Interviewer: How does a binder hold a surface where oily side chains sit among charges and exposed backbone? That is the problem this site on the Sakacin-A immunity factor poses for a nanobody.

The target sequence is: MKADYKKINSILTYTSTALKNPKIIKDKDLVVLLTIIQEEAKQNRIFYDYKRKFRPAVTRFTIDNNFEIPDCLVKLLSAVETPKAWSGFS

The starting nanobody is: EVQLLESGGGLVQPGGSLRLSCAASGFTFADYAMSWVRQAPGKGPEWVSGIFPRSNLTYYADSVQGRFTISRDNSKNTLYLQMNSLRAEDTAVYYCARQSPSDGTHRLGVEYIESRGQGTLVTVSS

Backbone model:
């Protein structure tokens, strides 16, 4: 709600970290999504995962990476999760 | 002091359901990957399911995929395992486990268990 600038800055930090990770940059689908998230954050917008593309990409990456996940991806997944008021009306 | 207390085990018929709970204390629960691990009589420990920090990013062993659901409530420091369509092969002591991270990376598996509880017995029998 408030402090979206704190979340925006966090997203910028975590996408920068992720796009420098040698194992992440080999996953072209994940890189495309990270780039979109980063570009939206540069415009002070949060690219929420309404189309459910980012979570599956992170899921596949983690399986391929022997069930190990860099913290930046965990943080990004949380940051772009759809707001509960939209997804959790039950 | 890290404490993990499992509950919800019991005797159930094949095809039945159970919900396990794990009450966690002594650490910032939301910051850790957590797992359920089971040990059947006479066998080594088997990783069952895991959940990464601050998210609903969940993974399952092939043997339980589609039947078990892991979840967490970080506001209550509680980890859950919903077990459906139970089989005799699921009979085991089930342990709640905190996974050890390394160098900014979270990981799941029996080899990365930092702490576990006393366990709760699940018996699936006719």

Designer: Everything I say about binding comes from computed structures, so neither the poses nor the outcomes are measured. Numbering runs sequentially along each chain, with no antibody scheme. Each mutant alters the best nanobody so far, the parent sequence.

Interviewer: How's binding affected by valine in place of Ser55, in CDR2?

Designer: Positively, the prediction says. Serine only grazes target Arg55 and Leu77, whereas valine rests against Leu77 and Ser78. A small nonpolar side chain probably suits that helical surface. Val55 enters the parent sequence.

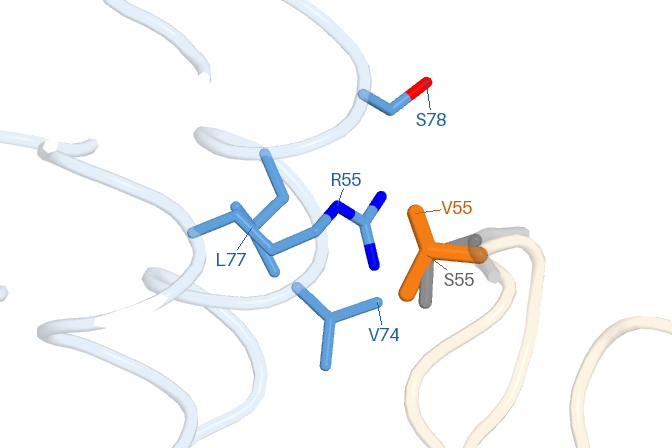
Valine (orange) in place of Ser55 (gray), with target Arg55, Val74, Leu77 and Ser78 in blue. In every panel, a dashed line is a polar contact in that particular model; some don't hold up in repeat predictions, and the text doesn't count them.

Interviewer: Tell me whether the CDR3 mutant with phenylalanine in place of Pro101 and tyrosine in place of His106 gains or loses affinity.

Designer: Neither; predicted affinity is about the same. Phe101 reaches target Asp71, Tyr106 adds packing against target Ile69 and Val74, and binder Arg107 gains a salt bridge to target Glu68. However, binder Thr105 leaves target Pro70. Neither edit is kept.

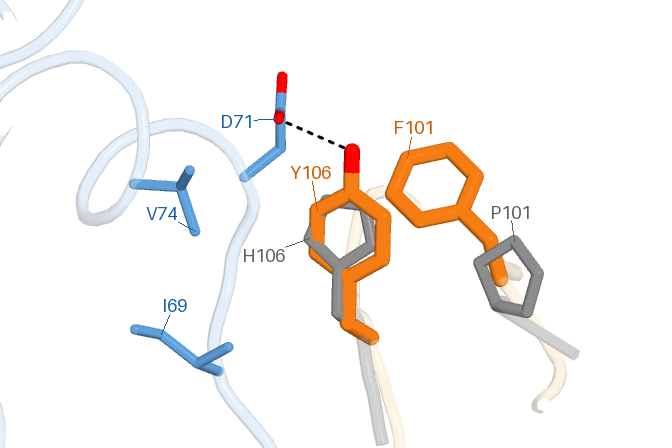
Phenylalanine in place of Pro101 and tyrosine in place of His106, with target Ile69, Asp71 and Val74.

Interviewer: Would glutamine in place of Thr105, in CDR3, strengthen the grip?

Designer: No, it weakens the modelled grip. Threonine lies against Glu68, Ile69 and Pro70 on a target strand, while glutamine keeps only Pro70. The longer, more flexible side chain seems to fit less snugly.

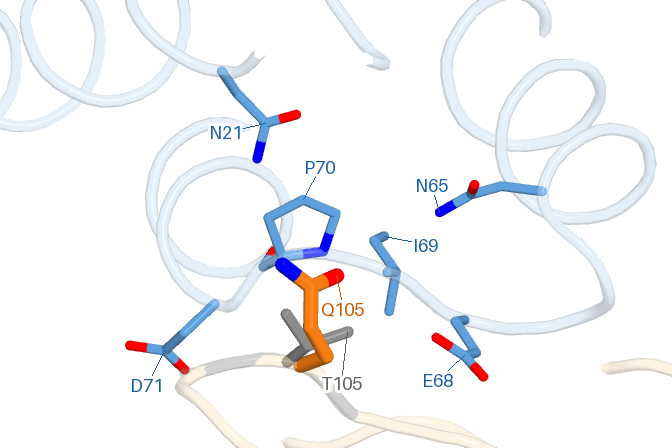
Glutamine in place of Thr105, with target Glu68, Ile69 and Pro70.

Interviewer: Is tyrosine in place of His106, by itself, likely to strengthen binding?

Designer: No, it's predicted to weaken it. Tyrosine keeps histidine's hydrogen bonds to target Ile69 and Asp71 and adds packing, but binder Thr105 again loses target Pro70. The larger ring may disturb its neighbor, and Phe101 apparently offsets the cost in the paired mutant.

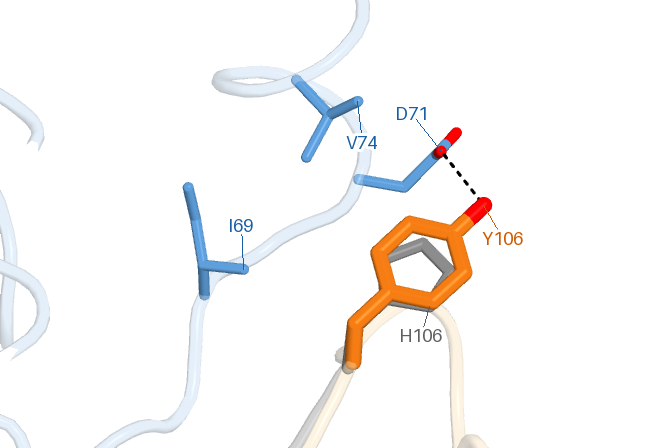
Tyrosine in place of His106, with target Ile69, Asp71 and Val74.

Interviewer: How's binding affected by valine in place of Leu108, further along CDR3?

Designer: Negatively, in the model. Both residues touch target Phe67, but valine loses the backbone hydrogen bond to it, and binder Thr105 slips off target Pro70. Branching nearer the backbone may hinder the loop's pairing with the target.

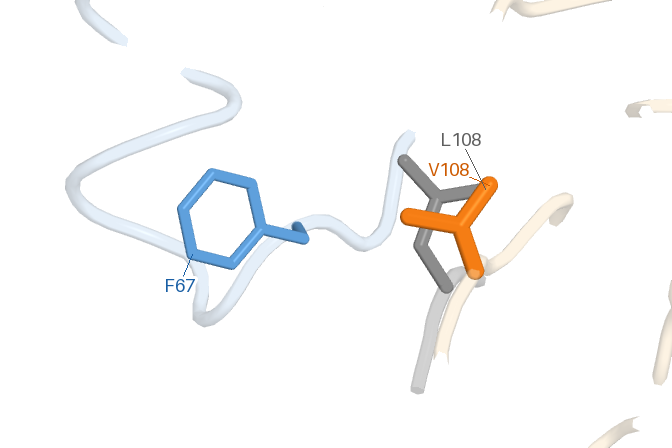
Valine in place of Leu108, with target Phe67.

Interviewer: Does the mutant with isoleucine in place of Thr105 and tyrosine in place of His106 gain or lose affinity?

Designer: It loses a great deal of predicted affinity. The original pair lies along the target strand around Ile69, but the mutant has no reliable placement. I can't read its contacts or divide the blame between the edits.

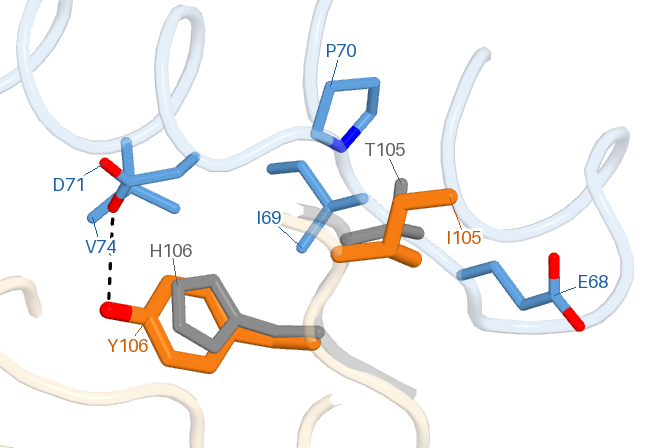
Isoleucine in place of Thr105 and tyrosine in place of His106, with target Glu68, Ile69, Pro70 and Asp71.

Interviewer: Would aspartate in place of His106 tighten the hold?

Designer: No, the computed hold is far weaker, and the binder's position becomes uncertain. Histidine hydrogen-bonds to target Asp71. Aspartate would bring two negative charges together there, so repulsion is a plausible cause.

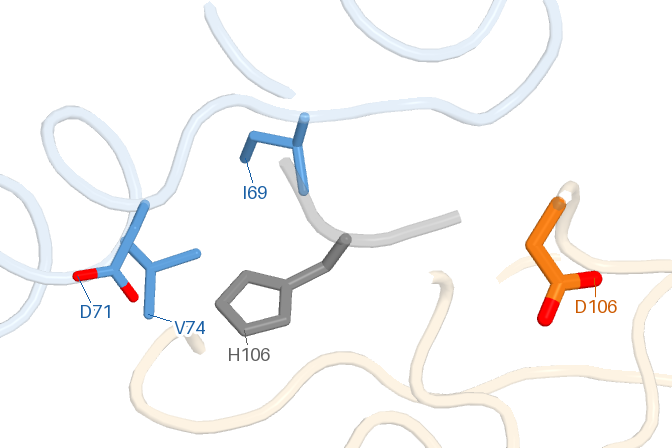
Aspartate in place of His106, with target Ile69, Asp71 and Val74.

Interviewer: Is tyrosine in place of Arg54, in CDR2, likely to strengthen binding?

Designer: Yes, that's the prediction. Arginine hardly reaches target Val74. Tyrosine settles against Val74 and Lys75, with a backbone hydrogen bond to target Ser78. The ring probably covers this helix better while removing a positive charge near the lysine. Tyr54 joins Val55 in the parent sequence.

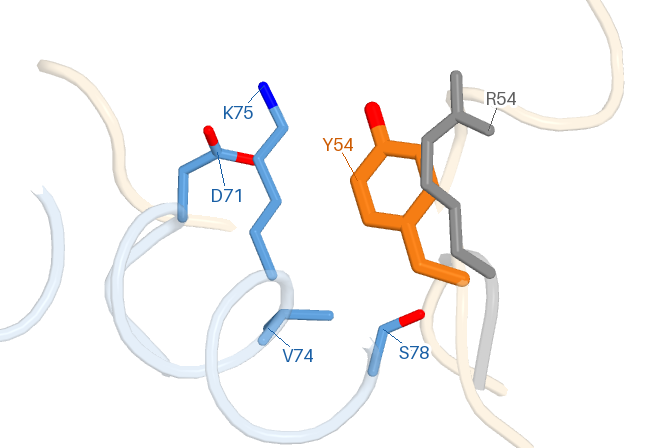
Tyrosine in place of Arg54, with target Val74, Lys75 and Ser78.

Interviewer: How's binding affected by glycine in place of Tyr54?

Designer: Negatively, as modelled. The contacts with target Lys75 and Ser78 disappear, leaving just a brush with Val74. That supports the idea that the ring itself contributes, beyond simply removing arginine's charge.

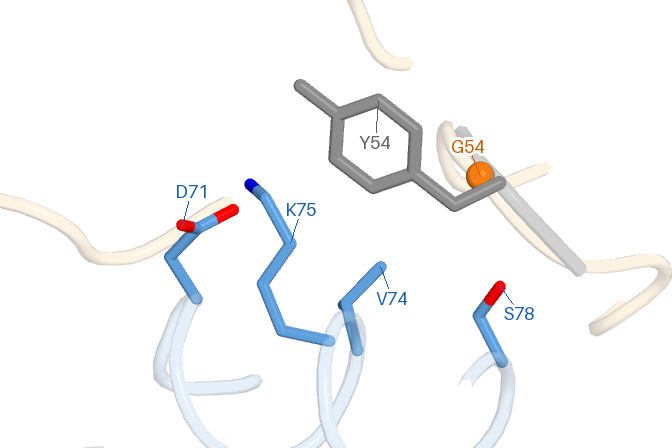
Glycine in place of Tyr54, with target Val74, Lys75 and Ser78.

Interviewer: Tell me whether affinity rises or falls with glycine in place of Val55.

Designer: Predicted affinity falls. Glycine makes a backbone hydrogen bond to target Arg55 but gives up valine's packing against Leu77 and Ser78. Binder Tyr54 also loses its bond to target Ser78, so valine may help seat its neighbor.

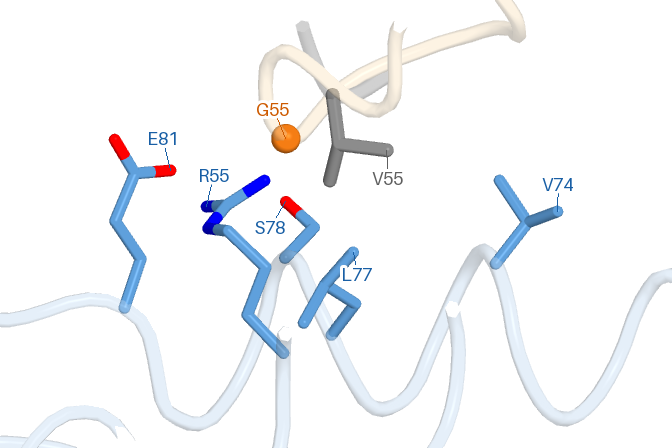
Glycine in place of Val55, with target Arg55, Leu77 and Ser78.

Interviewer: Would isoleucine in place of Thr105, alone, strengthen the grip?

Designer: No, the expected grip is weaker. Isoleucine keeps target Glu68 and Pro70 but, like glutamine, loses Ile69. A new salt bridge from binder Arg107 to target Glu68 doesn't rescue it. Threonine's compact shape may be what this spot needs.

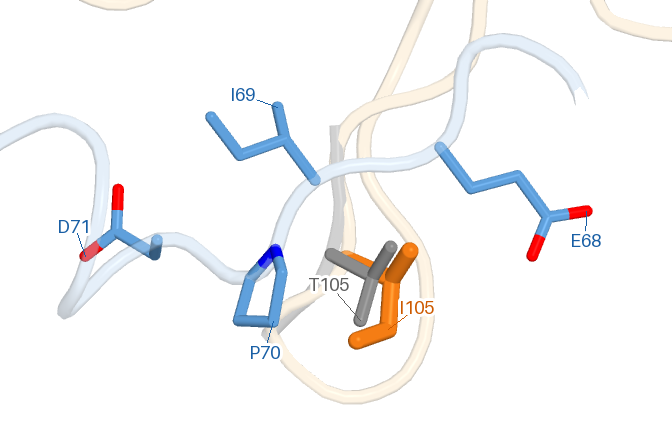
Isoleucine in place of Thr105, with target Glu68, Ile69 and Pro70.

Interviewer: Is tyrosine in place of Pro53, in CDR2, likely to improve binding?

Designer: No, predicted binding is much weaker, with no trustworthy arrangement of the complex. Proline only skims target Val74 in the parent sequence, so contacts explain little. Its rigidity may shape the loop, or tyrosine may simply lack room.

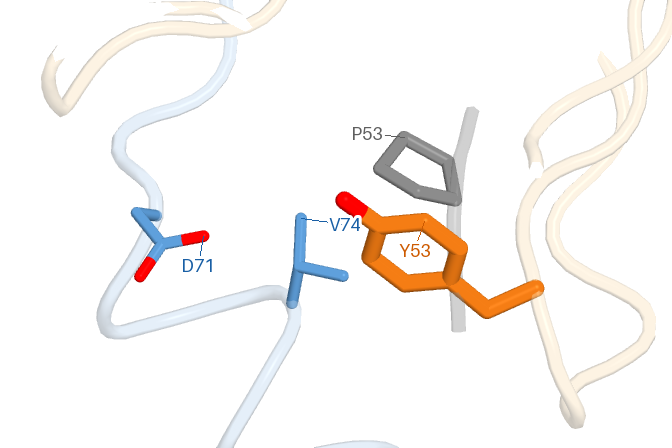
Tyrosine in place of Pro53, with target Asp71 and Val74.

Interviewer: How's binding affected by lysine in place of His106?

Designer: Very negatively, by prediction. Lysine keeps the backbone bond to target Ile69 and forms a salt bridge with Asp71, but loses histidine's packing there. Binder Tyr54 also lets go of target Lys75 and Ser78. Complementary charge apparently can't replace histidine's fit.

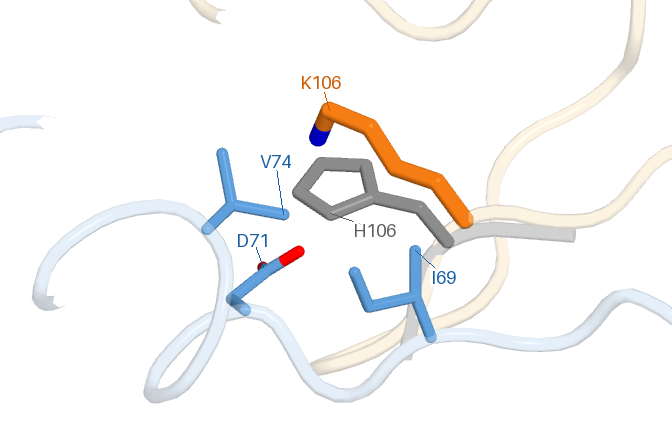
Lysine in place of His106, with target Ile69, Asp71 and Val74.

Interviewer: Does the CDR2 mutant with valine in place of Leu57 gain or lose affinity?

Designer: It loses heavily in the model. Leucine leans on target Thr59. Valine also touches target Ile63 and Phe67, but the nanobody shifts: its Tyr54 loses target Lys75 and Ser78, and its Val55 loses target Leu77. The shorter side chain may draw the loop into a poorer position.

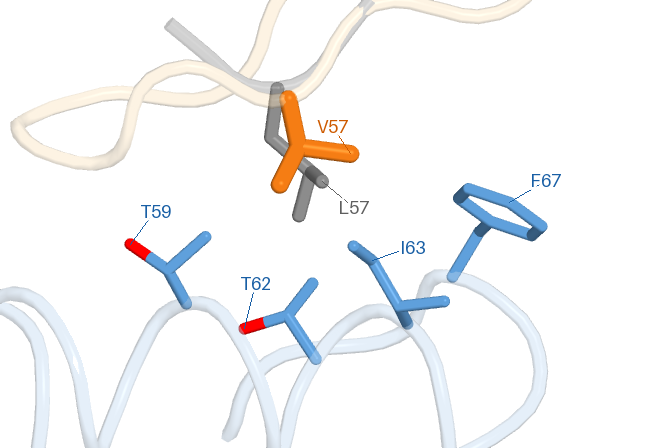
Valine in place of Leu57, with target Thr59, Thr62, Ile63 and Phe67.

Interviewer: Would tyrosine in place of Asn56, in CDR2, with histidine in place of Tyr112, in CDR3, strengthen the grip?

Designer: Yes, together they strengthen predicted binding, and both enter the parent sequence. Position 56 keeps its backbone hydrogen bond to target Arg55, while position 112 trades a hydrogen bond with target Glu68 for a faint touch. These contacts don't explain the gain or show which edit causes it.

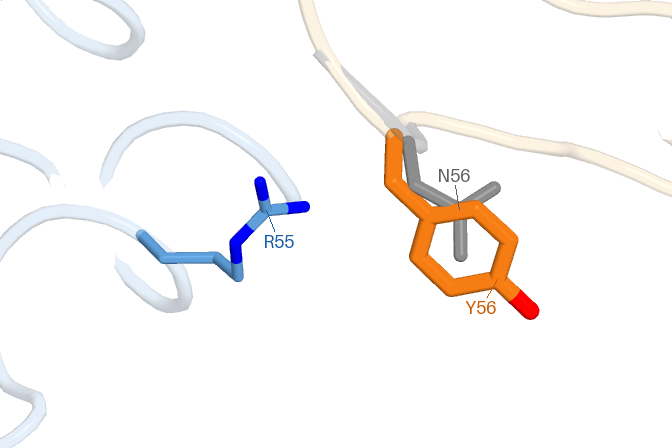
Tyrosine in place of Asn56, with target Arg55.

Interviewer: Is aspartate in place of both Phe52 and Tyr56, in CDR2, likely to strengthen binding?

Designer: No, it's expected to weaken it greatly, and no dependable pose emerges. In the parent sequence, Phe52 covers target Thr62 and Ile69, and Tyr56 bonds to target Arg55. Burying a charge where the phenyl ring sits could be costly, though neither edit is isolated.

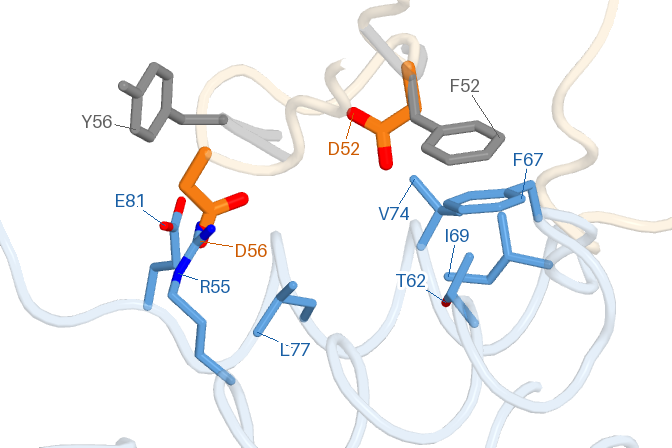
Aspartate in place of Phe52 and Tyr56, with target Arg55, Thr62 and Ile69.

Interviewer: How's binding affected by asparagine back in place of Tyr56?

Designer: Positively, in the prediction, so Asn56 returns to the parent sequence. The backbone bond to target Arg55 persists either way, leaving the preference unexplained. This does point to His112, which stays, as the source of the earlier pair's gain.

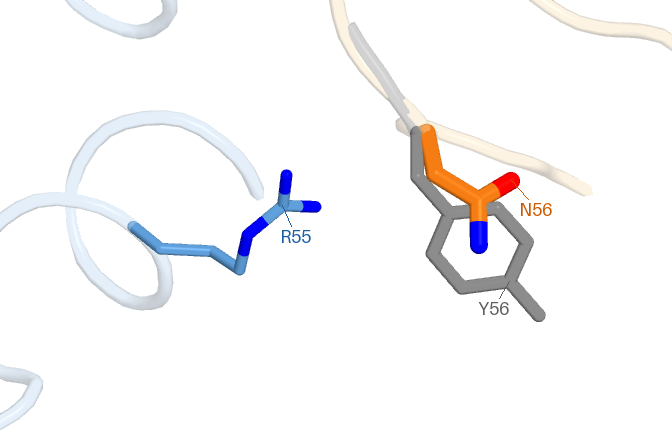
Asparagine in place of Tyr56, with target Arg55.

Interviewer: Tell me whether the mutant with asparagine in place of Tyr59, in CDR2, gains or loses affinity.

Designer: It loses computed affinity. Tyrosine hydrogen-bonds to the backbone of target Thr59 and lies across Thr59, Thr62, Ile63 and Phe67. Asparagine makes no lasting contact, probably because it is too short. The nanobody moves, and its Tyr54 loses target Lys75 and Ser78. Tyr59 stays.

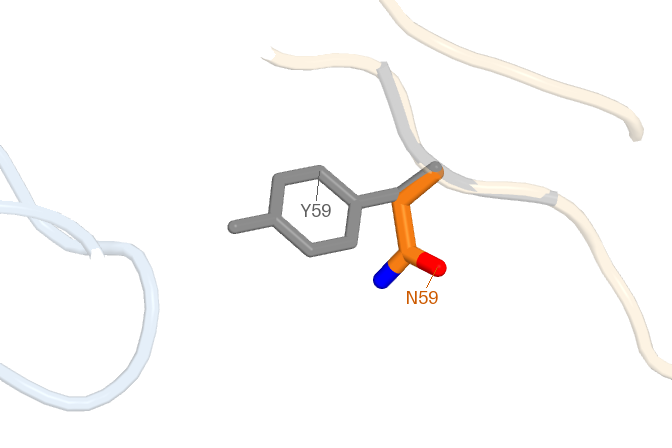
Asparagine in place of the binder's Tyr59.

Interviewer: Which design comes out best overall?

Designer: The one with tyrosine in place of Arg54, valine in place of Ser55 and histidine in place of Tyr112. It is predicted to bind far better than the start, with a confidently modelled interface.

Its sequence is: EVQLLESGGGLVQPGGSLRLSCAASGFTFADYAMSWVRQAPGKGPEWVSGIFPYVNLTYYADSVQGRFTISRDNSKNTLYLQMNSLRAEDTAVYYCARQSPSDGTHRLGVEHIESRGQGTLVTVSS

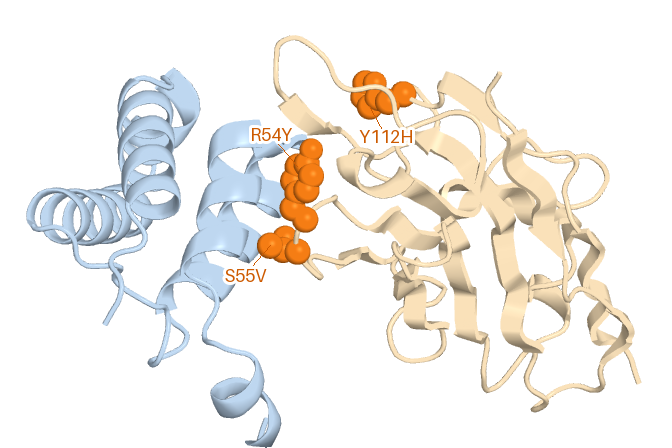
The whole final complex, with the target pale blue, the binder pale orange and side chains that differ from the start as orange spheres.

Interviewer: So what does this target want from a binder?

Designer: The predictions favor a CDR2 that covers the target's helices with aromatic and nonpolar side chains. That means a ring at binder position 54 against target Val74 and Lys75, and a compact hydrophobic residue at 55 against target Leu77 and Ser78. Binder Phe52, Leu57 and Tyr59 cover the patch around target Thr59 and Thr62, with proline preferred at binder position 53 and asparagine at 56.

In CDR3, they favor backbone hydrogen bonds from Gly104, His106 and Leu108 to target Asp71, Ile69 and Phe67 respectively, along with threonine at binder position 105 and histidine over tyrosine at 112. They disfavor stripping the binder's side chains at 54 or 55, shortening those at 57, 59 or 108, enlarging those at 53 or 105, and putting aspartate or lysine at 106. An extra contact or salt bridge appears to be worth little here when it unsettles the contacts already in place.